# A nanobody against a DUF5071 domain-containing protein

A proline, set in a loop just before a leucine-rich stretch of helix, marked the middle of the binding site on this DUF5071 domain-containing protein from Acholeplasmataceae.

Target sequence: MTGDILKLLSELNWNNKEKQTIAIKVLSSRKDYNFKMLIAPLQNEFYENQGIWWKDIALGCAIVLSNKSDSEIINLLPDLLVWLQDLNWPGAVEVFERLKKIPYLLIKKYLNDTIYKAQIENDDQWIEWLTLLNKSLLTL

Starting nanobody (VHH): QVQLVESGGGLVQPGGRLRLSCAASGFTSSILAMQWYRQSPGTERELVAAILISDGDTDYGDSVKGRFTISRDNAKTTVYLEMNSLKPEDTATYYCSAHAGKDLYWGRGTQVTVSS

Structure prediction before any mutation:
Amino acid sequence: MTGDILKLLSELNWNNKEKQTIAIKVLSSRKDYNFKMLIAPLQNEFYENQGIWWKDIALGCAIVLSNKSDSEIINLLPDLLVWLQDLNWPGAVEVFERLKKIPYLLIKKYLNDTIYKAQIENDDQWIEWLTLLNKSLLTL
Amino acid sequence: QVQLVESGGGLVQPGGRLRLSCAASGFTSSILAMQWYRQSPGTERELVAAILISDGDTDYGDSVKGRFTISRDNAKTTVYLEMNSLKPEDTATYYCSAHAGKDLYWGRGTQVTVSS
Repeated sequence: MTGDILKLLSELNWNNKEKQTIAIKVLSSRKDYNFKMLIAPLQNEFYENQGIWWKDIALGCAIVLSNKSDSEIINLLPDLLVWLQDLNWPGAVEVFERLKKIPYLLIKKYLNDTIYKAQIENDDQWIEWLTLLNKSLLTL
Repeated sequence: QVQLVESGGGLVQPGGRLRLSCAASGFTSSILAMQWYRQSPGTERELVAAILISDGDTDYGDSVKGRFTISRDNAKTTVYLEMNSLKPEDTATYYCSAHAGKDLYWGRGTQVTVSS
């Protein structure tokens, strides 16, 4: 990861709206970085080692992801579904709304696999949100 | 400008057949998927059929499996819905939709009425 990408990611922080708005715009258009870094809940150890709390940047990350095309995020779908474990997590609602726009045919296997995993883990909140997403995709 | 134009709707008797077409034009992003949805008054819009434009993979709503077929033309700009063994329950406005870029686009719909 380049230093200018890490700086932009750090500026997704909610505590400075002007810098956040600029960082969202730049990261949304740039294609020269690993988009997995935007999946803030799954990158918490990396960000912590950089002195960044993932919850401070998560909303900005979700907004950047919501601006990416379907083809740019298709390989991230399993990880994005993990973000729905708790809709009180910053960015979770934004991710949910973005996932409602994915073609059902592209997401259905990942969604079914994730529902199965949530059932095995007895994660009732996660099951509820994944089931609601599934219904939303089928009955637009 | 982006357009999805449906055609082929009409009145047909139970057991009959219809073929719907949806022509896509004006897209600047590649179309990833196209679908047919339908809606009866007082209900939510429900998925009827979907196709991935690049590889032709398809899926269908449970109530139409085996009776309806979605397909695409060679130019990948028009999709069709072949509807066979039509039932009164298939009466609805049928909408074409397309995923392109990060957006979902809709046509204005075509009416299908199955009645004796």

Every structure and effect on binding described here came from computation, not experiment. Residues are numbered sequentially along each chain, not by an antibody scheme.

The nanobody's CDR1 and CDR3 met that proline, P103, and the target's D70, while CDR2 lay against target L105 and L106. Framework residues held the target's C-terminal end, L137 to L140. Each candidate was made from, and compared with, the parent sequence, meaning the best design up to then.

## The loops around target D70, P103 and L105

G101A, in CDR3, left predicted binding essentially unchanged. Alanine kept glycine's backbone hydrogen bond to target D70, and framework R45 gained a contact with target L140. The methyl group seemed to be tolerated, but the parent sequence stayed as it was.

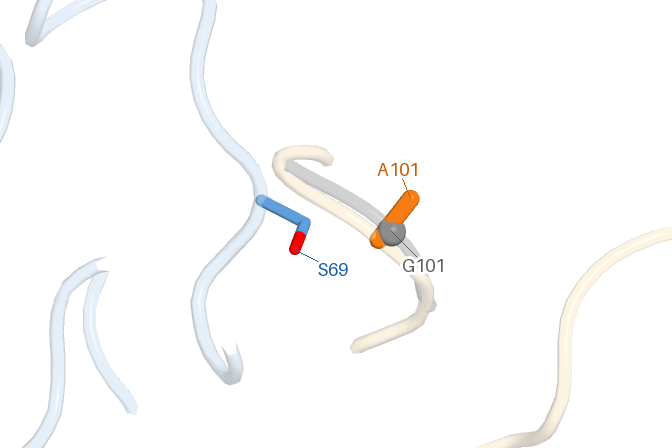
G101A near target S69, with the old side chain gray, the new one orange and target residues blue. Here and below, any dashes link polar atoms that lie close in one sampled model; some don't hold up in repeat predictions, and the text doesn't count them.

T58H/H99L greatly reduced predicted binding. In CDR2, T58 had only grazed target L105, whereas H99 in CDR3 had hydrogen-bonded to the backbone of target K101 and packed against I102 and P103. The candidate could not be placed reliably, so its contacts were unknown. A leucine side chain cannot form hydrogen bonds, a plausible cost, although T58H may have contributed.

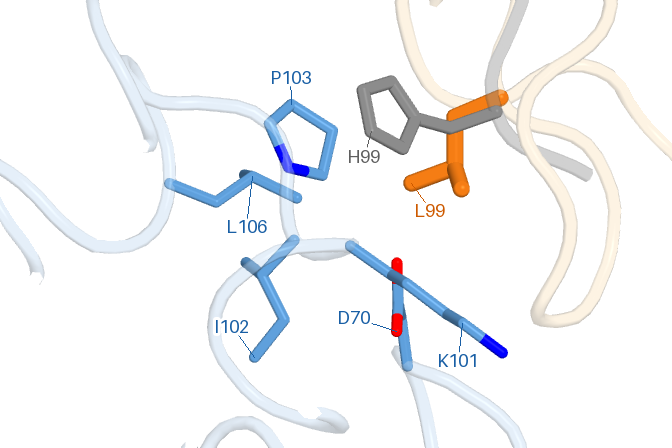
H99L with target D70, K101, I102, P103 and L106.

With L32I/L52F, predicted binding also fell sharply, and no trustworthy pose emerged. L32 in CDR1 had rested on target D70 and L106, and L52 in CDR2 on target L105 and L106. Both replacements remained hydrophobic, suggesting that shape mattered here, but their effects could not be separated.

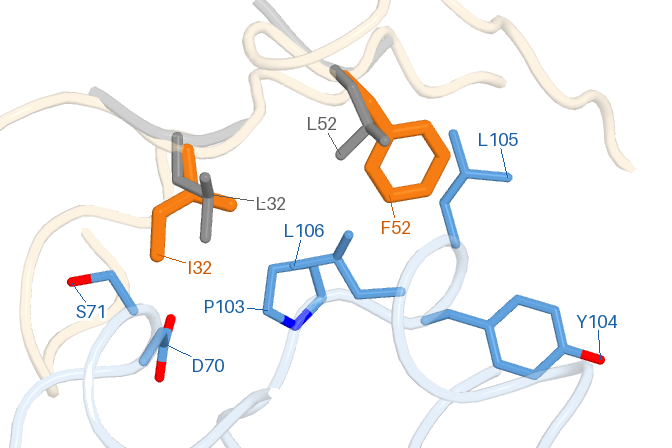
L32I/L52F, laid onto the parent's pose, with target D70, S71 and P103 to L106.

L32F alone reduced predicted binding and left the pose uncertain. A rigid phenyl ring may have fitted less well than leucine against target D70 and L106.

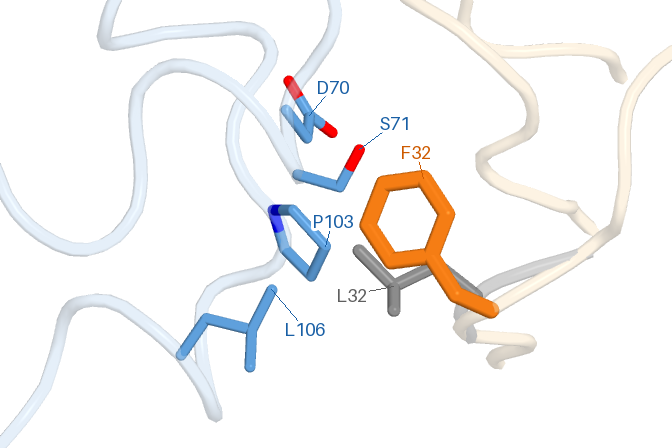
L32F with target D70, S71, P103 and L106.

Predicted binding was much reduced by H99F/K102A, both in CDR3. Phenylalanine kept a ring but lacked histidine's nitrogens for bonding to the target K101 backbone. Alanine removed most of the lysine that had lain against target N67. Without a dependable model of the complex, either loss could have been responsible.

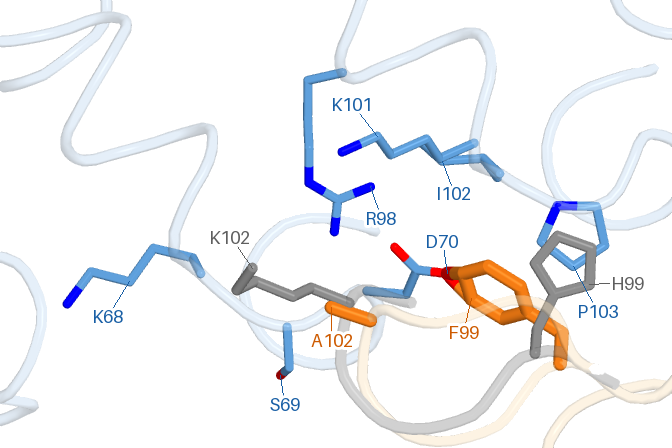
H99F/K102A with target K68 to D70, R98 and K101 to P103.

D59Q/K102Y likewise brought a large reduction in predicted binding, with no clear docking position. D59 in CDR2 had touched target L105 and formed a salt bridge with target K108, which neutral glutamine could not reproduce. Tyrosine, meanwhile, replaced the flexible lysine beside target N67 with a bulky ring.

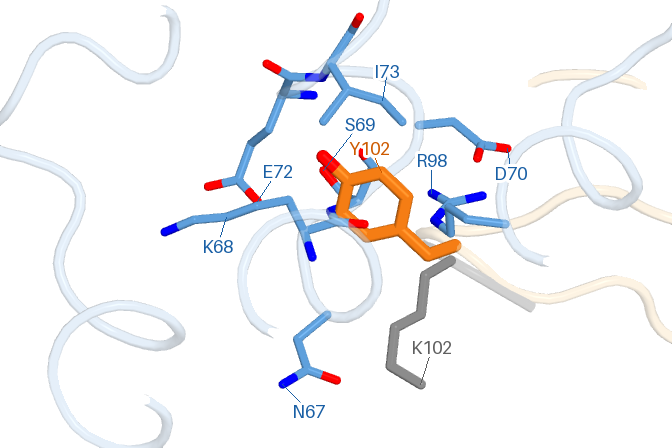
K102Y, laid onto the parent's pose, with target N67 to D70, E72, I73 and R98.

The L32R/A50I candidate showed reduced predicted binding. It put a long, charged side chain where leucine had met target D70 and L106, and enlarged a CDR2 alanine that had just brushed target L105. Arginine could in principle pair with an aspartate, but the uncertain pose gave no evidence of this.

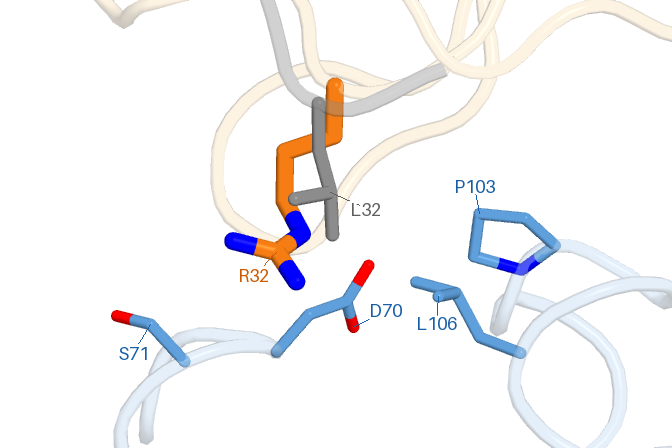
L32R with target D70, S71, P103 and L106.

L52I/D59E, two conservative changes in CDR2, reduced predicted binding as well and produced no convincing pose. Isoleucine moved the branch point of the side chain that had covered target L105 and L106. Glutamate kept the charge that had paired with target K108 but lengthened its reach. This surface may therefore have been sensitive to geometry as well as chemistry.

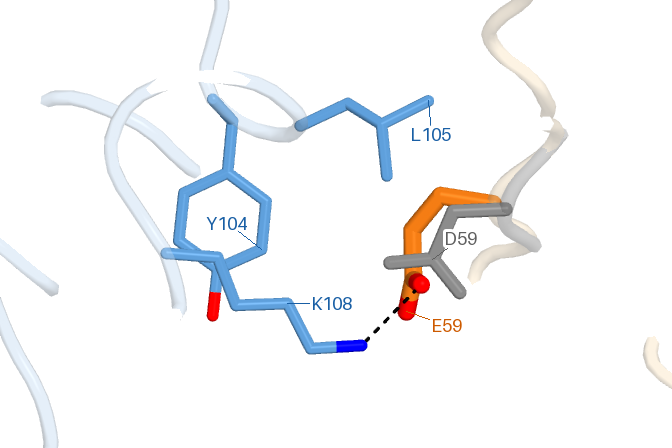
D59E with target Y104, L105 and K108.

For D57F/K102E, predicted binding dropped steeply and the binding mode was unresolved. D57 in CDR2 had made only marginal contact with target L105, while K102 had packed against target N67. Reversing the lysine's charge near target D70 might have been unfavorable, though the new phenylalanine could also have been at fault.

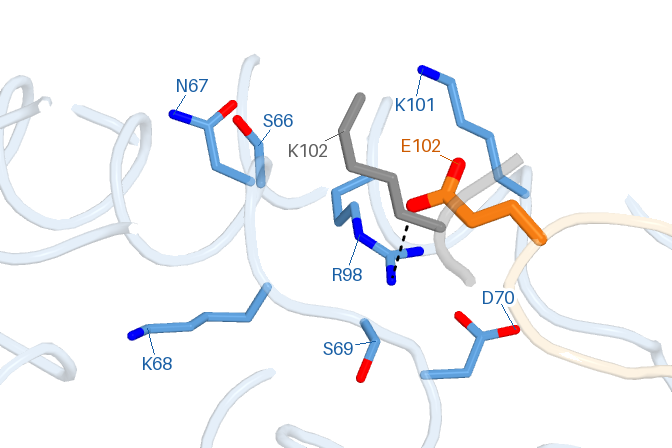
K102E with target S66 to D70, R98 and K101.

L32D/K102N greatly reduced predicted binding too. Aspartate put a negative charge where leucine had touched target D70 and L106, inviting repulsion from the former and offering little to the latter. Asparagine shortened and neutralized the side chain facing target N67. Both explanations were inferences, since the complex was not modelled with confidence.

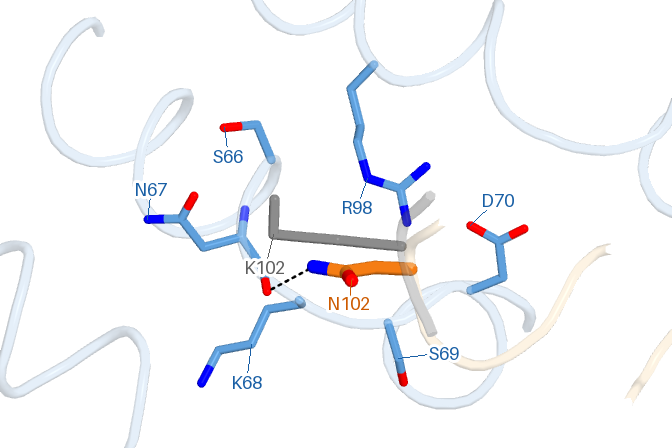
K102N with target S66 to D70 and R98.

H99I/G101N left predicted binding far below that of the parent sequence, again without a credible pose. Like leucine and phenylalanine, isoleucine could not replace the H99 side chain as a hydrogen-bond partner for target K101. Asparagine also added bulk where glycine's backbone had bonded to target D70.

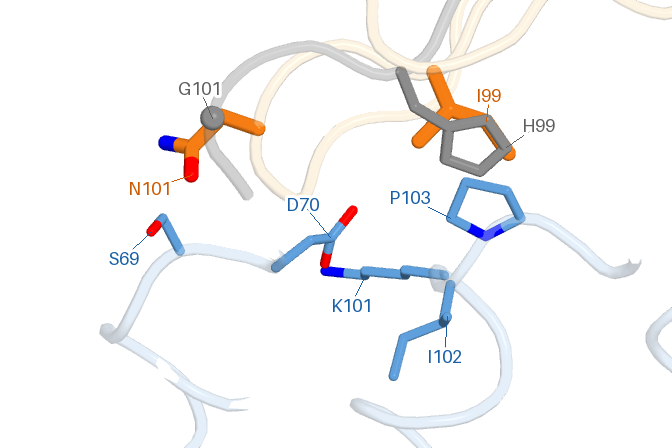
H99I/G101N with target S69, D70 and K101 to P103.

T58F/G101A improved predicted binding and became the parent sequence. A101 kept the backbone hydrogen bond to target D70, and F58, like the threonine before it, scarcely reached target L105. In the framework, R45 gained packing against target L140, as it had with G101A alone, and L47 against target L138. Because G101A alone had been neutral, the gain probably required F58, by itself or together with A101. Its direct contacts did not explain why.

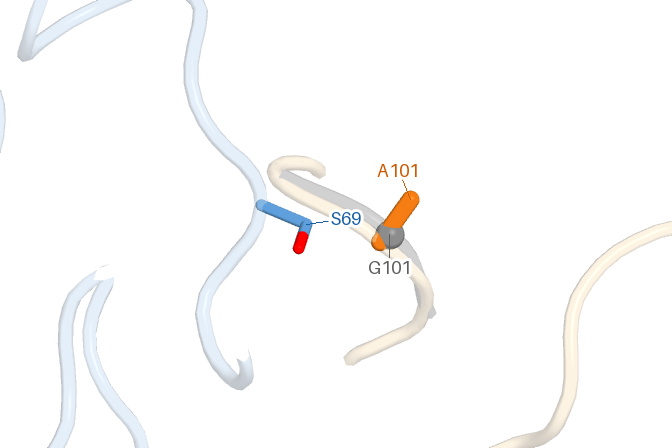
G101A beside target S69.

## CDR1 and CDR3, from target D70 to L140

On this new parent sequence, L32Y/K102S reduced predicted binding. Tyrosine kept leucine's contacts with target D70 and L106, reached P103 and added a hydrogen bond to D70. However, serine gave up lysine's packing against target N67 and only skimmed target K68, S69 and R98. Binder A101 also lost its backbone bond to D70, and H99 its contact with target I102. Gains in CDR1 were apparently outweighed by a loosened CDR3, although either change could have caused that.

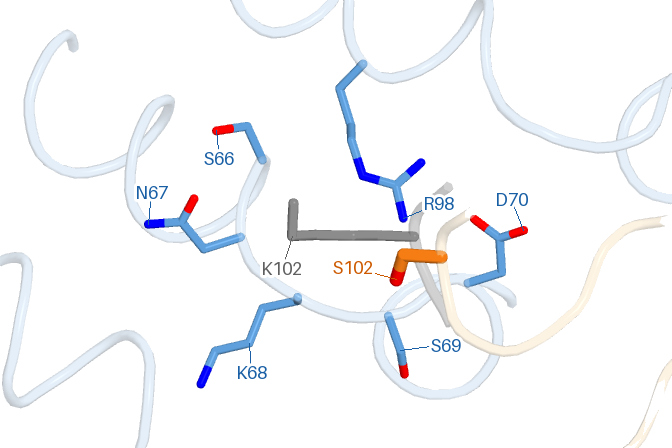
K102S with target S66 to D70 and R98.

L104I, in CDR3, greatly improved predicted binding and was carried forward. Leucine had hardly touched target L140, whereas isoleucine packed against both L140 and target K101. The two side chains are the same size, so branching closer to the backbone probably gave a better fit against the target's leucine and the hydrocarbon part of its lysine.

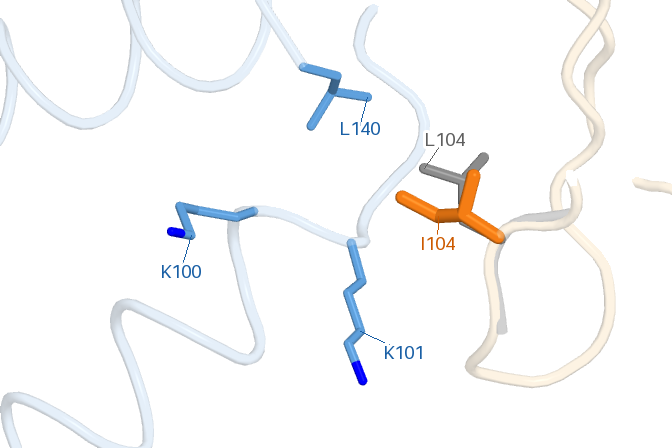
L104I with target K100, K101 and L140.

L32I/H99N improved predicted binding further, and both changes were kept. L32 had by then packed only against target D70, and isoleucine reached P103 as well. N99 lost histidine's contact with target I102 but kept the packing on P103 and the hydrogen bond to the target K101 backbone, consistent with a need for a polar side chain here. Binder D103 gained a salt bridge with target K101, while I104 ceased packing against that lysine. Neither change was tested alone, so neither could take the credit. The earlier loss with L32I/L52F may have reflected L52F or the different parent sequence.

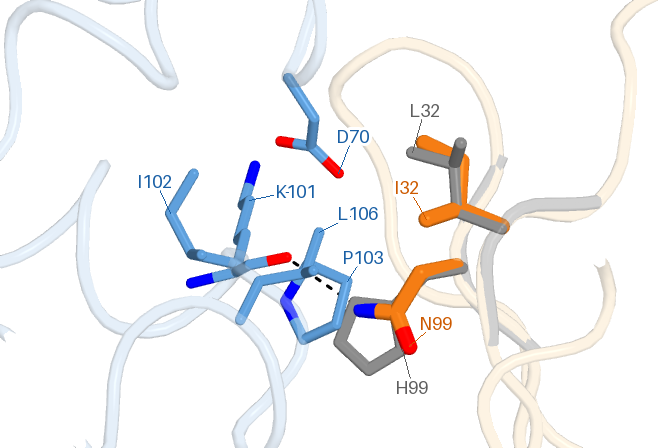
L32I/H99N with target D70, K101, I102, P103 and L106.

## The whole interface

The best design carried L32I/T58F/H99N/G101A/L104I. Its predicted binding was greatly improved over the start, and its interface was modelled with confidence.

Final sequence: QVQLVESGGGLVQPGGRLRLSCAASGFTSSIIAMQWYRQSPGTERELVAAILISDGDFDYGDSVKGRFTISRDNAKTTVYLEMNSLKPEDTATYYCSANAAKDIYWGRGTQVTVSS

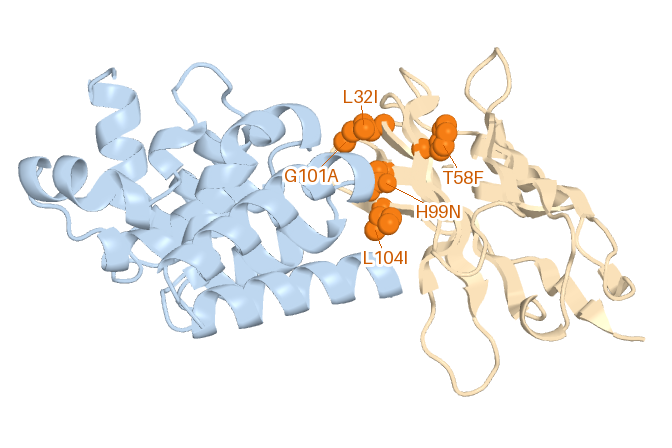
The final complex, with the target pale blue, the binder pale orange and side chains differing from the start as orange spheres.

Around target D70 and P103, the predictions favored an aliphatic side chain at binder position 32, a polar hydrogen-bonding one at 99, and a small residue at 101 whose backbone could reach D70. They favored keeping L52 on target L105 and L106, D59 opposite target K108, and K102 against target N67, although these three were only changed in pairs. Binder D103 supplied a further acidic partner, for target K101.

The clearest single predicted gain came from isoleucine at 104, and phenylalanine at 58 was favored alongside A101, though neither made substantial contact in the final model. Framework Y37, E44, R45, L47 and W106 held the target's C-terminal end, but were never varied.

The predictions argued against phenylalanine at 32. With less certainty, because the changes came in pairs, they also disfavored tyrosine or a charge at 32, hydrophobic replacements at 99, and any of the tested departures from L52, D59 or K102.